# Substitutions in a nanobody against UPF0235 protein DMENIID0002_01370

The target was UPF0235 protein DMENIID0002_01370: MQYMSKIFNYNPNKKLAIIALKVKANAKTNKIGEFVIINNQYHLKLSIKAVPKDGKANDAIVNFLSKEWKICKNNFEIILGHTNILKLLAIKNIELDYLNLHLKHYIHKIEV

The starting nanobody, numbered sequentially along its chain, was: QVQLVESGGGMVQPGGSLRLSCAASGFDGLFQLISWVRRAPGKGPEWVSTILLFNPFADYADSVKGRFTISRDNAKNTLYLQMNSLKPEDTALYYCAKTKLFNFGTYDYWGQGTQVTVSS

The predicted pose of the binder on its target:
Amino acid sequence: MQYMSKIFNYNPNKKLAIIALKVKANAKTNKIGEFVIINNQYHLKLSIKAVPKDGKANDAIVNFLSKEWKICKNNFEIILGHTNILKLLAIKNIELDYLNLHLKHYIHKIEV
Amino acid sequence: QVQLVESGGGMVQPGGSLRLSCAASGFDGLFQLISWVRRAPGKGPEWVSTILLFNPFADYADSVKGRFTISRDNAKNTLYLQMNSLKPEDTALYYCAKTKLFNFGTYDYWGQGTQVTVSS
């Protein structure tokens, strides 16, 4: 649990998380990969089938993660990197333990 | 209380550079998005760049990518916009503004603006 704070940011008073993403759009399948370090910041790798135009990839990210993590779509926002493969995702109204329950599956290859 | 004060505007020739500053105070907690927004004569507001405080990630409008760099000096509570290779189209009143999460396209605090004029 403690090393998860190195992987993403969480504000317990606002129940708000911020997760960096590295997104491959126009992929063959929708897939959540592993965390990787880019510019000294952990990024969750995602593959998204949607094309990277007119916000379609961003909508697809939100729809996909909503289904995978069983979190309401309205609780997600891409807050930076709207047209970039590196993006910041905000999640509101989220309990830390619930988010960690899902994210722990993606950290197998992260050194502790 | 949030306060944002811009400075560093002025007149430059095309191809010149300016560095704008935004003195920022009164933020309550982390996860604050701060943007540079500009208004050219006769036009509405145009988003330029955004940074999340305490995060290296920044984002830019296509019209300024590669020419403008947003940064922060946490010790001075100051944001910067380094503007290089300036064009007449960059002439505008430049504002530093606080962006609300989960309220796309809204700004809840603004500075008074600093004028940038690019002309021969």

All structures and changes in binding described here were computed, not measured.

1. Binding with L101I was predicted to hold. The binder's L101, in CDR3, lay against target I79, and isoleucine made the same contact. Moving the branch point of an aliphatic side chain apparently mattered little here, and the starting design remained the incumbent, the best so far and the basis for the next substitution.

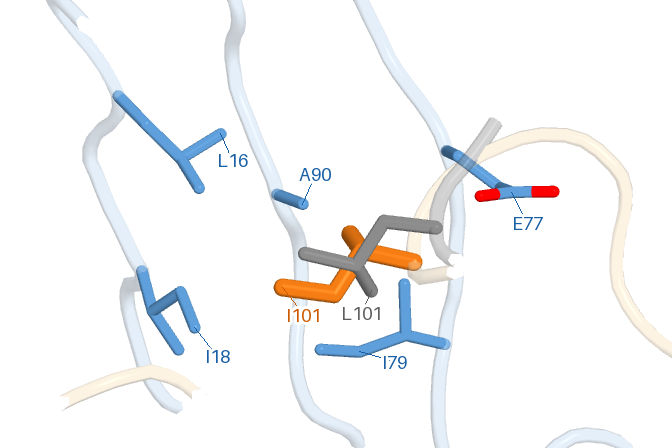
L101I with target L16, I18, E77, I79 and A90, showing the old side chain in gray, the new one in orange and the target's residues in blue. Here and below, any dashes link polar atoms that lie close in one sampled model; only those that persist from model to model count as bonds in the text.

2. For F31Y, the computed result was weaker binding to the target. In CDR1, F31 rested on target N9, Y10, N11, L16 and I18. Tyrosine kept these partners except for L16. The substitution added only a hydroxyl, so accommodating that polar group may have drawn the ring away from the nonpolar side of the patch. Phenylalanine stayed.

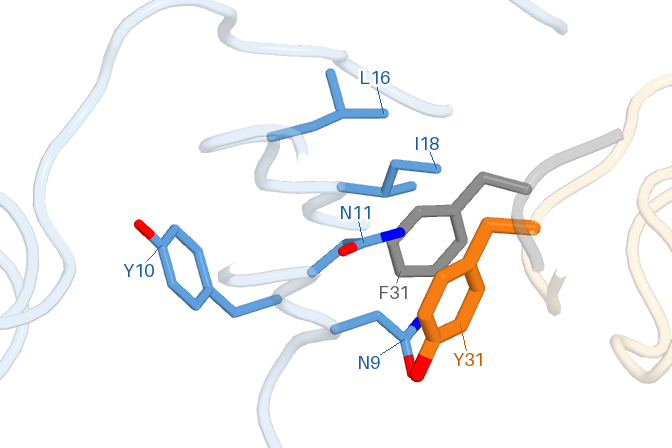
F31Y beside target N9, Y10, N11, L16 and I18.

3. The CDR2 substitution T50Y was predicted to weaken binding greatly. The binder's small T50 had sat against target L80, whereas the tyrosine design could not be placed reliably on the target. A large ring probably had no room where threonine fitted, and the design was set aside.

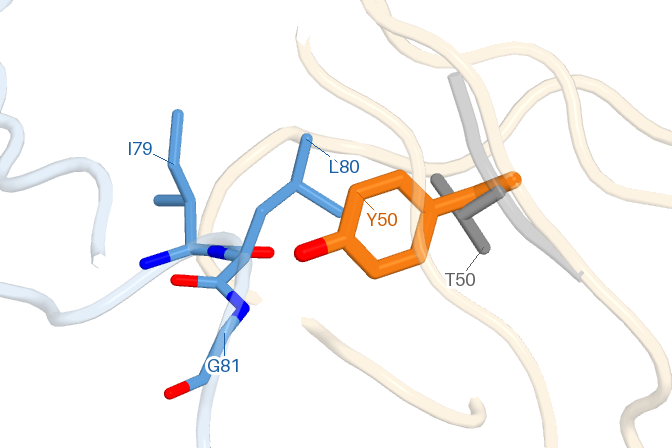
T50Y laid onto the incumbent's pose, with target I79, L80 and G81.

4. Modelled binding with D59Q stayed about level. In CDR2, D59 had formed a hydrogen bond to the backbone of target G81. The longer glutamine lay against target L80, G81 and N84, and hydrogen-bonded instead to N84 and the backbone of L86. Meanwhile, binder L33 lost its contact with target L80. The gains and losses seem to have cancelled, and the incumbent kept aspartate.

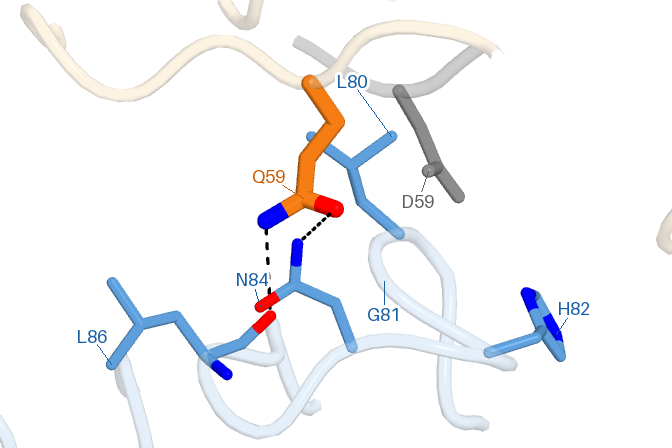
D59Q with target L80, G81, H82, N84 and L86.

5. Far weaker binding was computed for F102V. In CDR3, F102 had nestled among target L16, N75, F76, E77, A90, I91 and K92, with its backbone hydrogen-bonded to E77. With valine, no dependable complex emerged. Valine is hydrophobic too, but it was probably too short to cover the surface that the ring had buried. It was not kept.

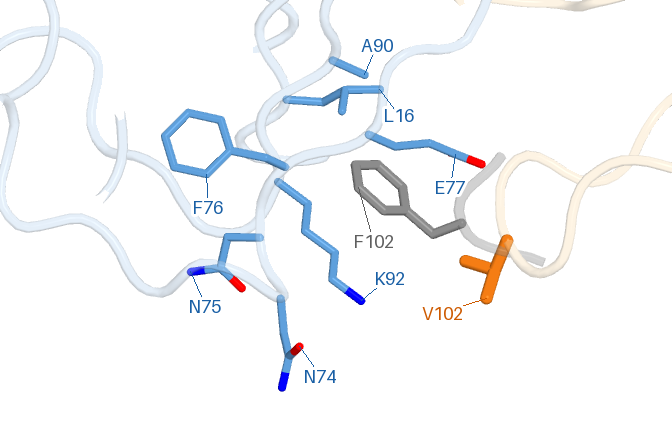
F102V superimposed on the incumbent's pose, near target L16, N75, F76, E77, A90 and K92.

6. In the binder's CDR2, L52D weakened predicted binding. L52 had made a hydrophobic contact with I18 and L88 on the target's strands, and the aspartate design had no well-defined position on the target. Burying a carboxylate against aliphatic side chains strips away its water without supplying a polar partner, which plausibly explains the loss. Leucine was retained.

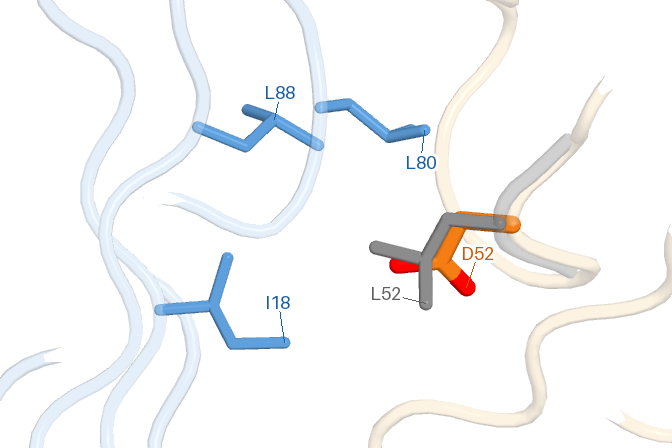
L52D laid onto the incumbent's pose, with target I18, L80 and L88.

7. Binding with F102S was predicted to worsen sharply. The substitution removed the CDR3 ring that had lain against target L16, A90 and their neighbours, and no trustworthy arrangement of the two proteins was found. Small, polar serine presumably left that surface uncovered. Since valine had also fared badly, lost bulk seemed a likelier common cause than polarity. The incumbent stood.

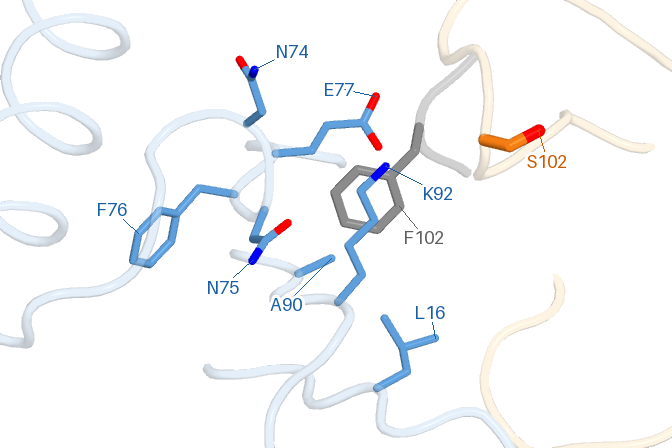
F102S overlaid on the incumbent's pose, near target L16, N75, F76, E77, A90 and K92.

8. The prediction for D59Y was weaker binding. The binder's aspartate had hydrogen-bonded to the backbone of target G81, but the tyrosine complex was too uncertain for new contacts to be assigned. A rigid ring may have been unable to reach the polar groups of this loop as aspartate and glutamine had. The substitution was dropped.

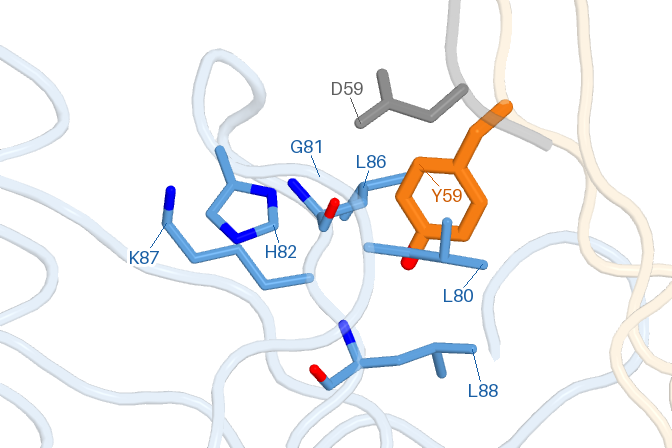
D59Y with target L80, G81, H82, L86, K87 and L88.

9. At the same CDR2 position, D59N was predicted to weaken binding. Asparagine is nearly the same shape as aspartate, yet it gave no reliable complex, so the fate of the bond to target G81 was unknown. Lost charge could not be the whole explanation, because neutral glutamine had been tolerated. Perhaps glutamine compensated by reaching partners that the shorter amide could not. D59 stayed.

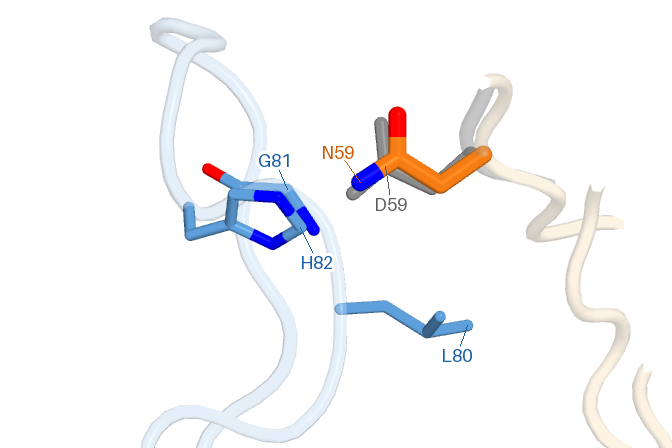
D59N beside target L80, G81 and H82.

10. Binding with F104R was predicted to improve. In CDR3, F104 had only grazed target E77 and H82, and arginine made no persistent contact of its own, although binder D59 now touched target L80. These contacts did not readily explain the gain. A positive charge in the vicinity of E77 may have helped, as may replacing a poorly buried ring with a side chain suited to water. This design became the incumbent.

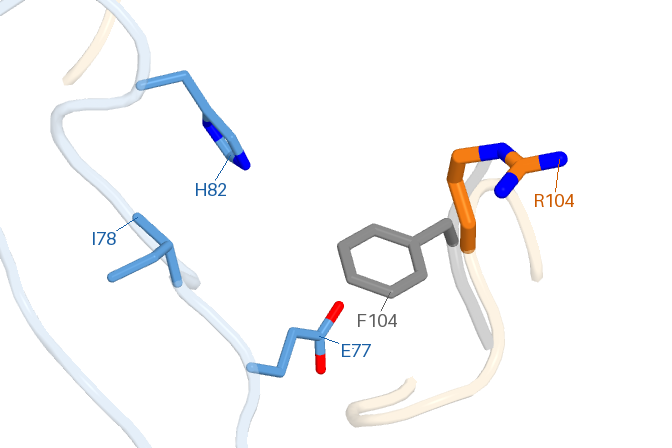
F104R with target E77, I78 and H82.

11. For L52I, computed binding was essentially unaltered. Leucine at this CDR2 position had contacted target I18 and L88, whereas isoleucine leaned on L80. Binder F54 gained contacts with target N9 and I18, binder N55 formed a hydrogen bond to target Q41, and binder F57 lost touch with target H43. The loop appeared to accommodate a different hydrophobic shape without net benefit, so L52 remained.

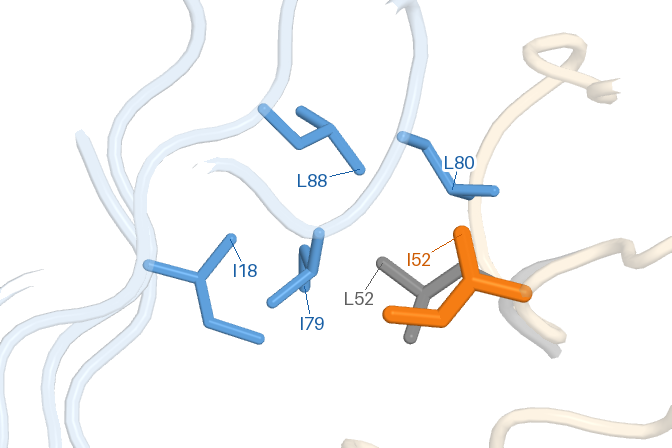
L52I among target I18, I79, L80 and L88.

12. The CDR3 substitution F102Y weakened predicted binding severely. Phenylalanine had fitted against target L16, N75 to E77 and A90 to K92, but the tyrosine design found no convincing placement. An aromatic ring alone was evidently insufficient, and the site may have offered neither room nor a partner for the hydroxyl. Together with the valine and serine results, this suggested a close fit to phenylalanine, which was kept.

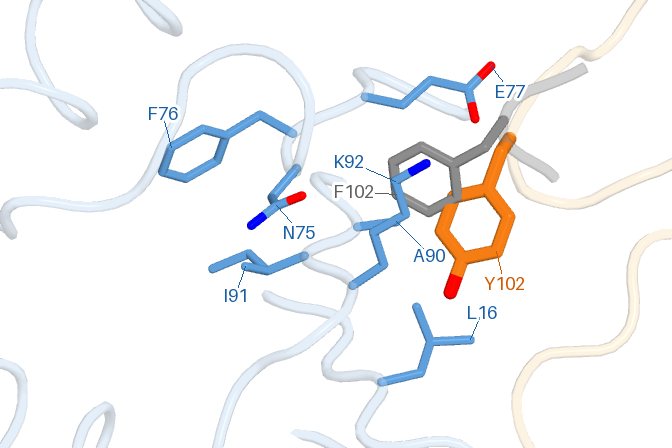
F102Y laid onto the incumbent's pose, with target L16, N75, F76, E77, A90, I91 and K92.

13. Modelled binding with F54I improved. In the incumbent's CDR2, F54 had made no lasting contact, whereas isoleucine settled against target N9. Binder N55 also gained a hydrogen bond to target Q41, while binder D59 lost its contact with target L80. The more compact side chain may have let this part of the loop sit better against the strands. F54I was carried forward with F104R.

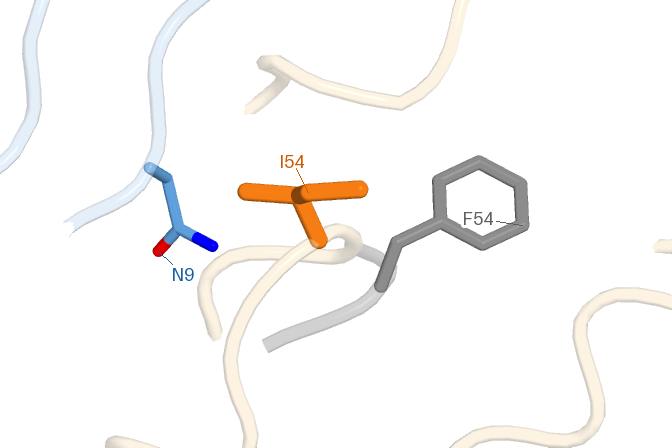
F54I beside target N9, with the previous binder laid onto the new pose.

14. Tighter binding was computed for P56G. This CDR2 proline had touched target Q41 in the starting design but had no stable contact in the incumbent, and glycine only brushed Q41. The larger changes were elsewhere. Binder N55 now bonded to Q41 through its backbone instead of its side chain, and binder F57 and D59 gained packing against target A20 and G81, respectively. Binder F102 lost contact with target N75 and F76. Releasing proline's constraint on the backbone probably allowed the neighbouring residues to settle more favorably. This design became the incumbent.

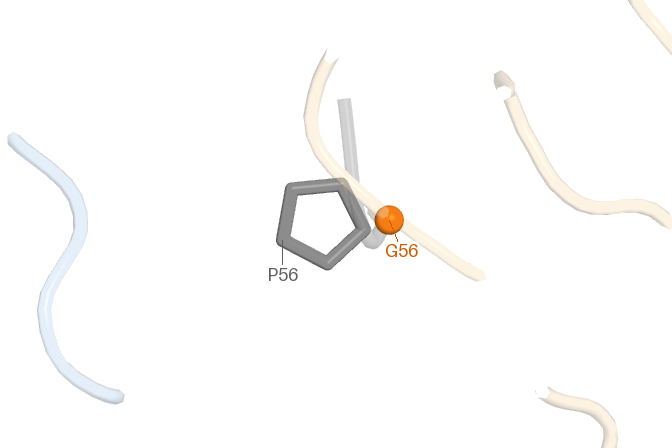
P56G, with no target residue close enough to be drawn.

15. In the binder's CDR3, T106E left predicted binding about as it was. Neither threonine nor glutamate engaged the target consistently, so the added charge presumably stayed in solvent, where it had little to gain or lose. The substitution was not adopted.

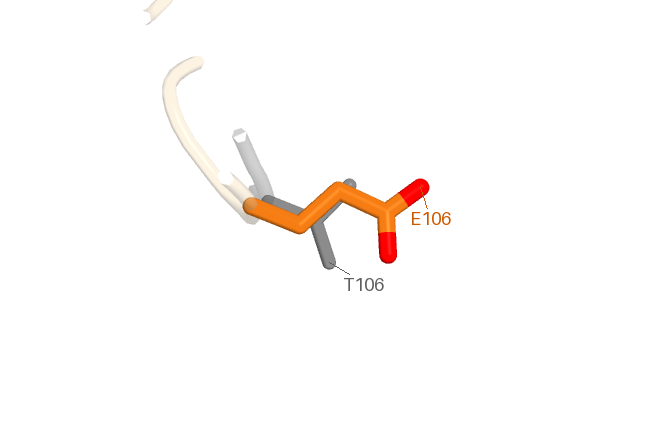
T106E, with no target residue near enough to appear.

16. Binding with G56A was predicted to hold. Like glycine, alanine made only a glancing contact with target Q41. That it served about as well suggested that the earlier gain in CDR2 came from removing proline, more than from glycine's particular flexibility. The incumbent kept G56.

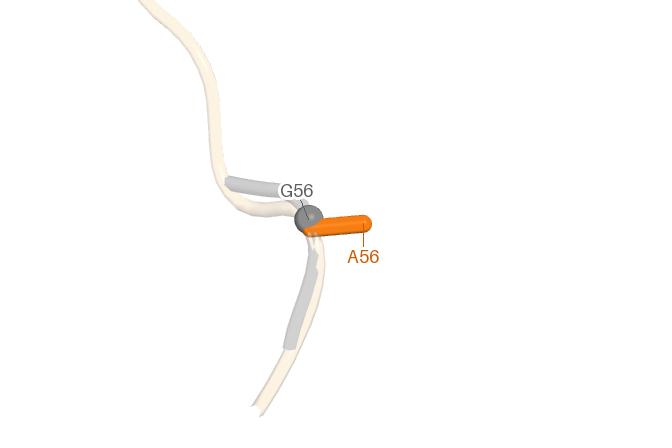
G56A, with no target residue within drawing range.

17. The computed result for N103K was little change in binding. In CDR3, the backbone of N103 had hydrogen-bonded to target E77, whereas lysine only skimmed that residue, with no salt bridge evident despite the opposite charges. Binder L101 regained contact with target I79, as did binder F102 with target N75 and F76, while binder D59 lost its packing against target G81. These shifts apparently balanced, and N103 stayed.

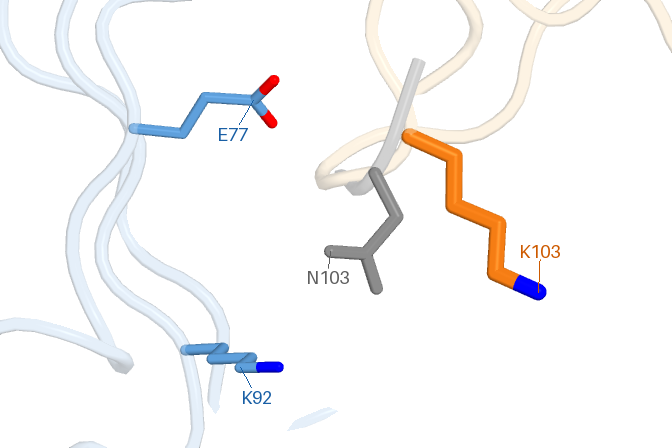
N103K with target E77 and K92.

The best design overall was design 14, which combined F54I, P56G and F104R. It had a confidently modelled interface and was predicted to bind far better than the starting nanobody. Its sequence was: QVQLVESGGGMVQPGGSLRLSCAASGFDGLFQLISWVRRAPGKGPEWVSTILLINGFADYADSVKGRFTISRDNAKNTLYLQMNSLKPEDTALYYCAKTKLFNRGTYDYWGQGTQVTVSS

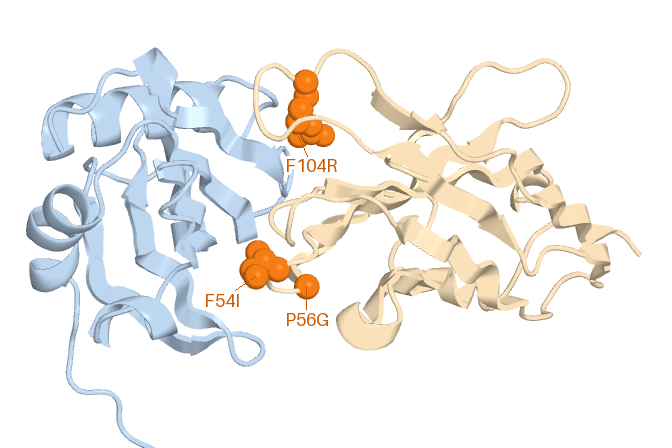
The whole final complex, with the target in pale blue, the binder in pale orange and the side chains changed by F54I, P56G and F104R as orange spheres.

Taken together, the predictions favored a binder that covered the nonpolar face of the target's strands with closely fitted hydrophobic side chains. Binder position 102 called for phenylalanine, against target L16, E77 and A90 to K92. Position 31 also did better with phenylalanine than tyrosine, against target N9 to N11, L16 and I18. Binder positions 52 and 101 accepted leucine or isoleucine, and position 50 suited the small threonine beside target L80. Binder L33 and F57 also lay on L80, with F57 extending to target A20 and L86 to L88, although neither was varied.

Around this core, the favored design made hydrogen bonds from binder N55 to target N9 and Q41, from binder D59 to the backbone of target G81, and from the backbone of binder N103 to target E77. In the binder, the predictions preferred isoleucine to phenylalanine at 54, glycine or alanine to proline at 56, and aspartate or glutamine at 59. At 104 they preferred arginine, which lay against target H82 in the final complex. They argued against shrinking the side chain at 102, adding a hydroxyl to the ring at 31 or 102, and placing a bulky ring at 50, a carboxylate at 52, or asparagine or tyrosine at 59.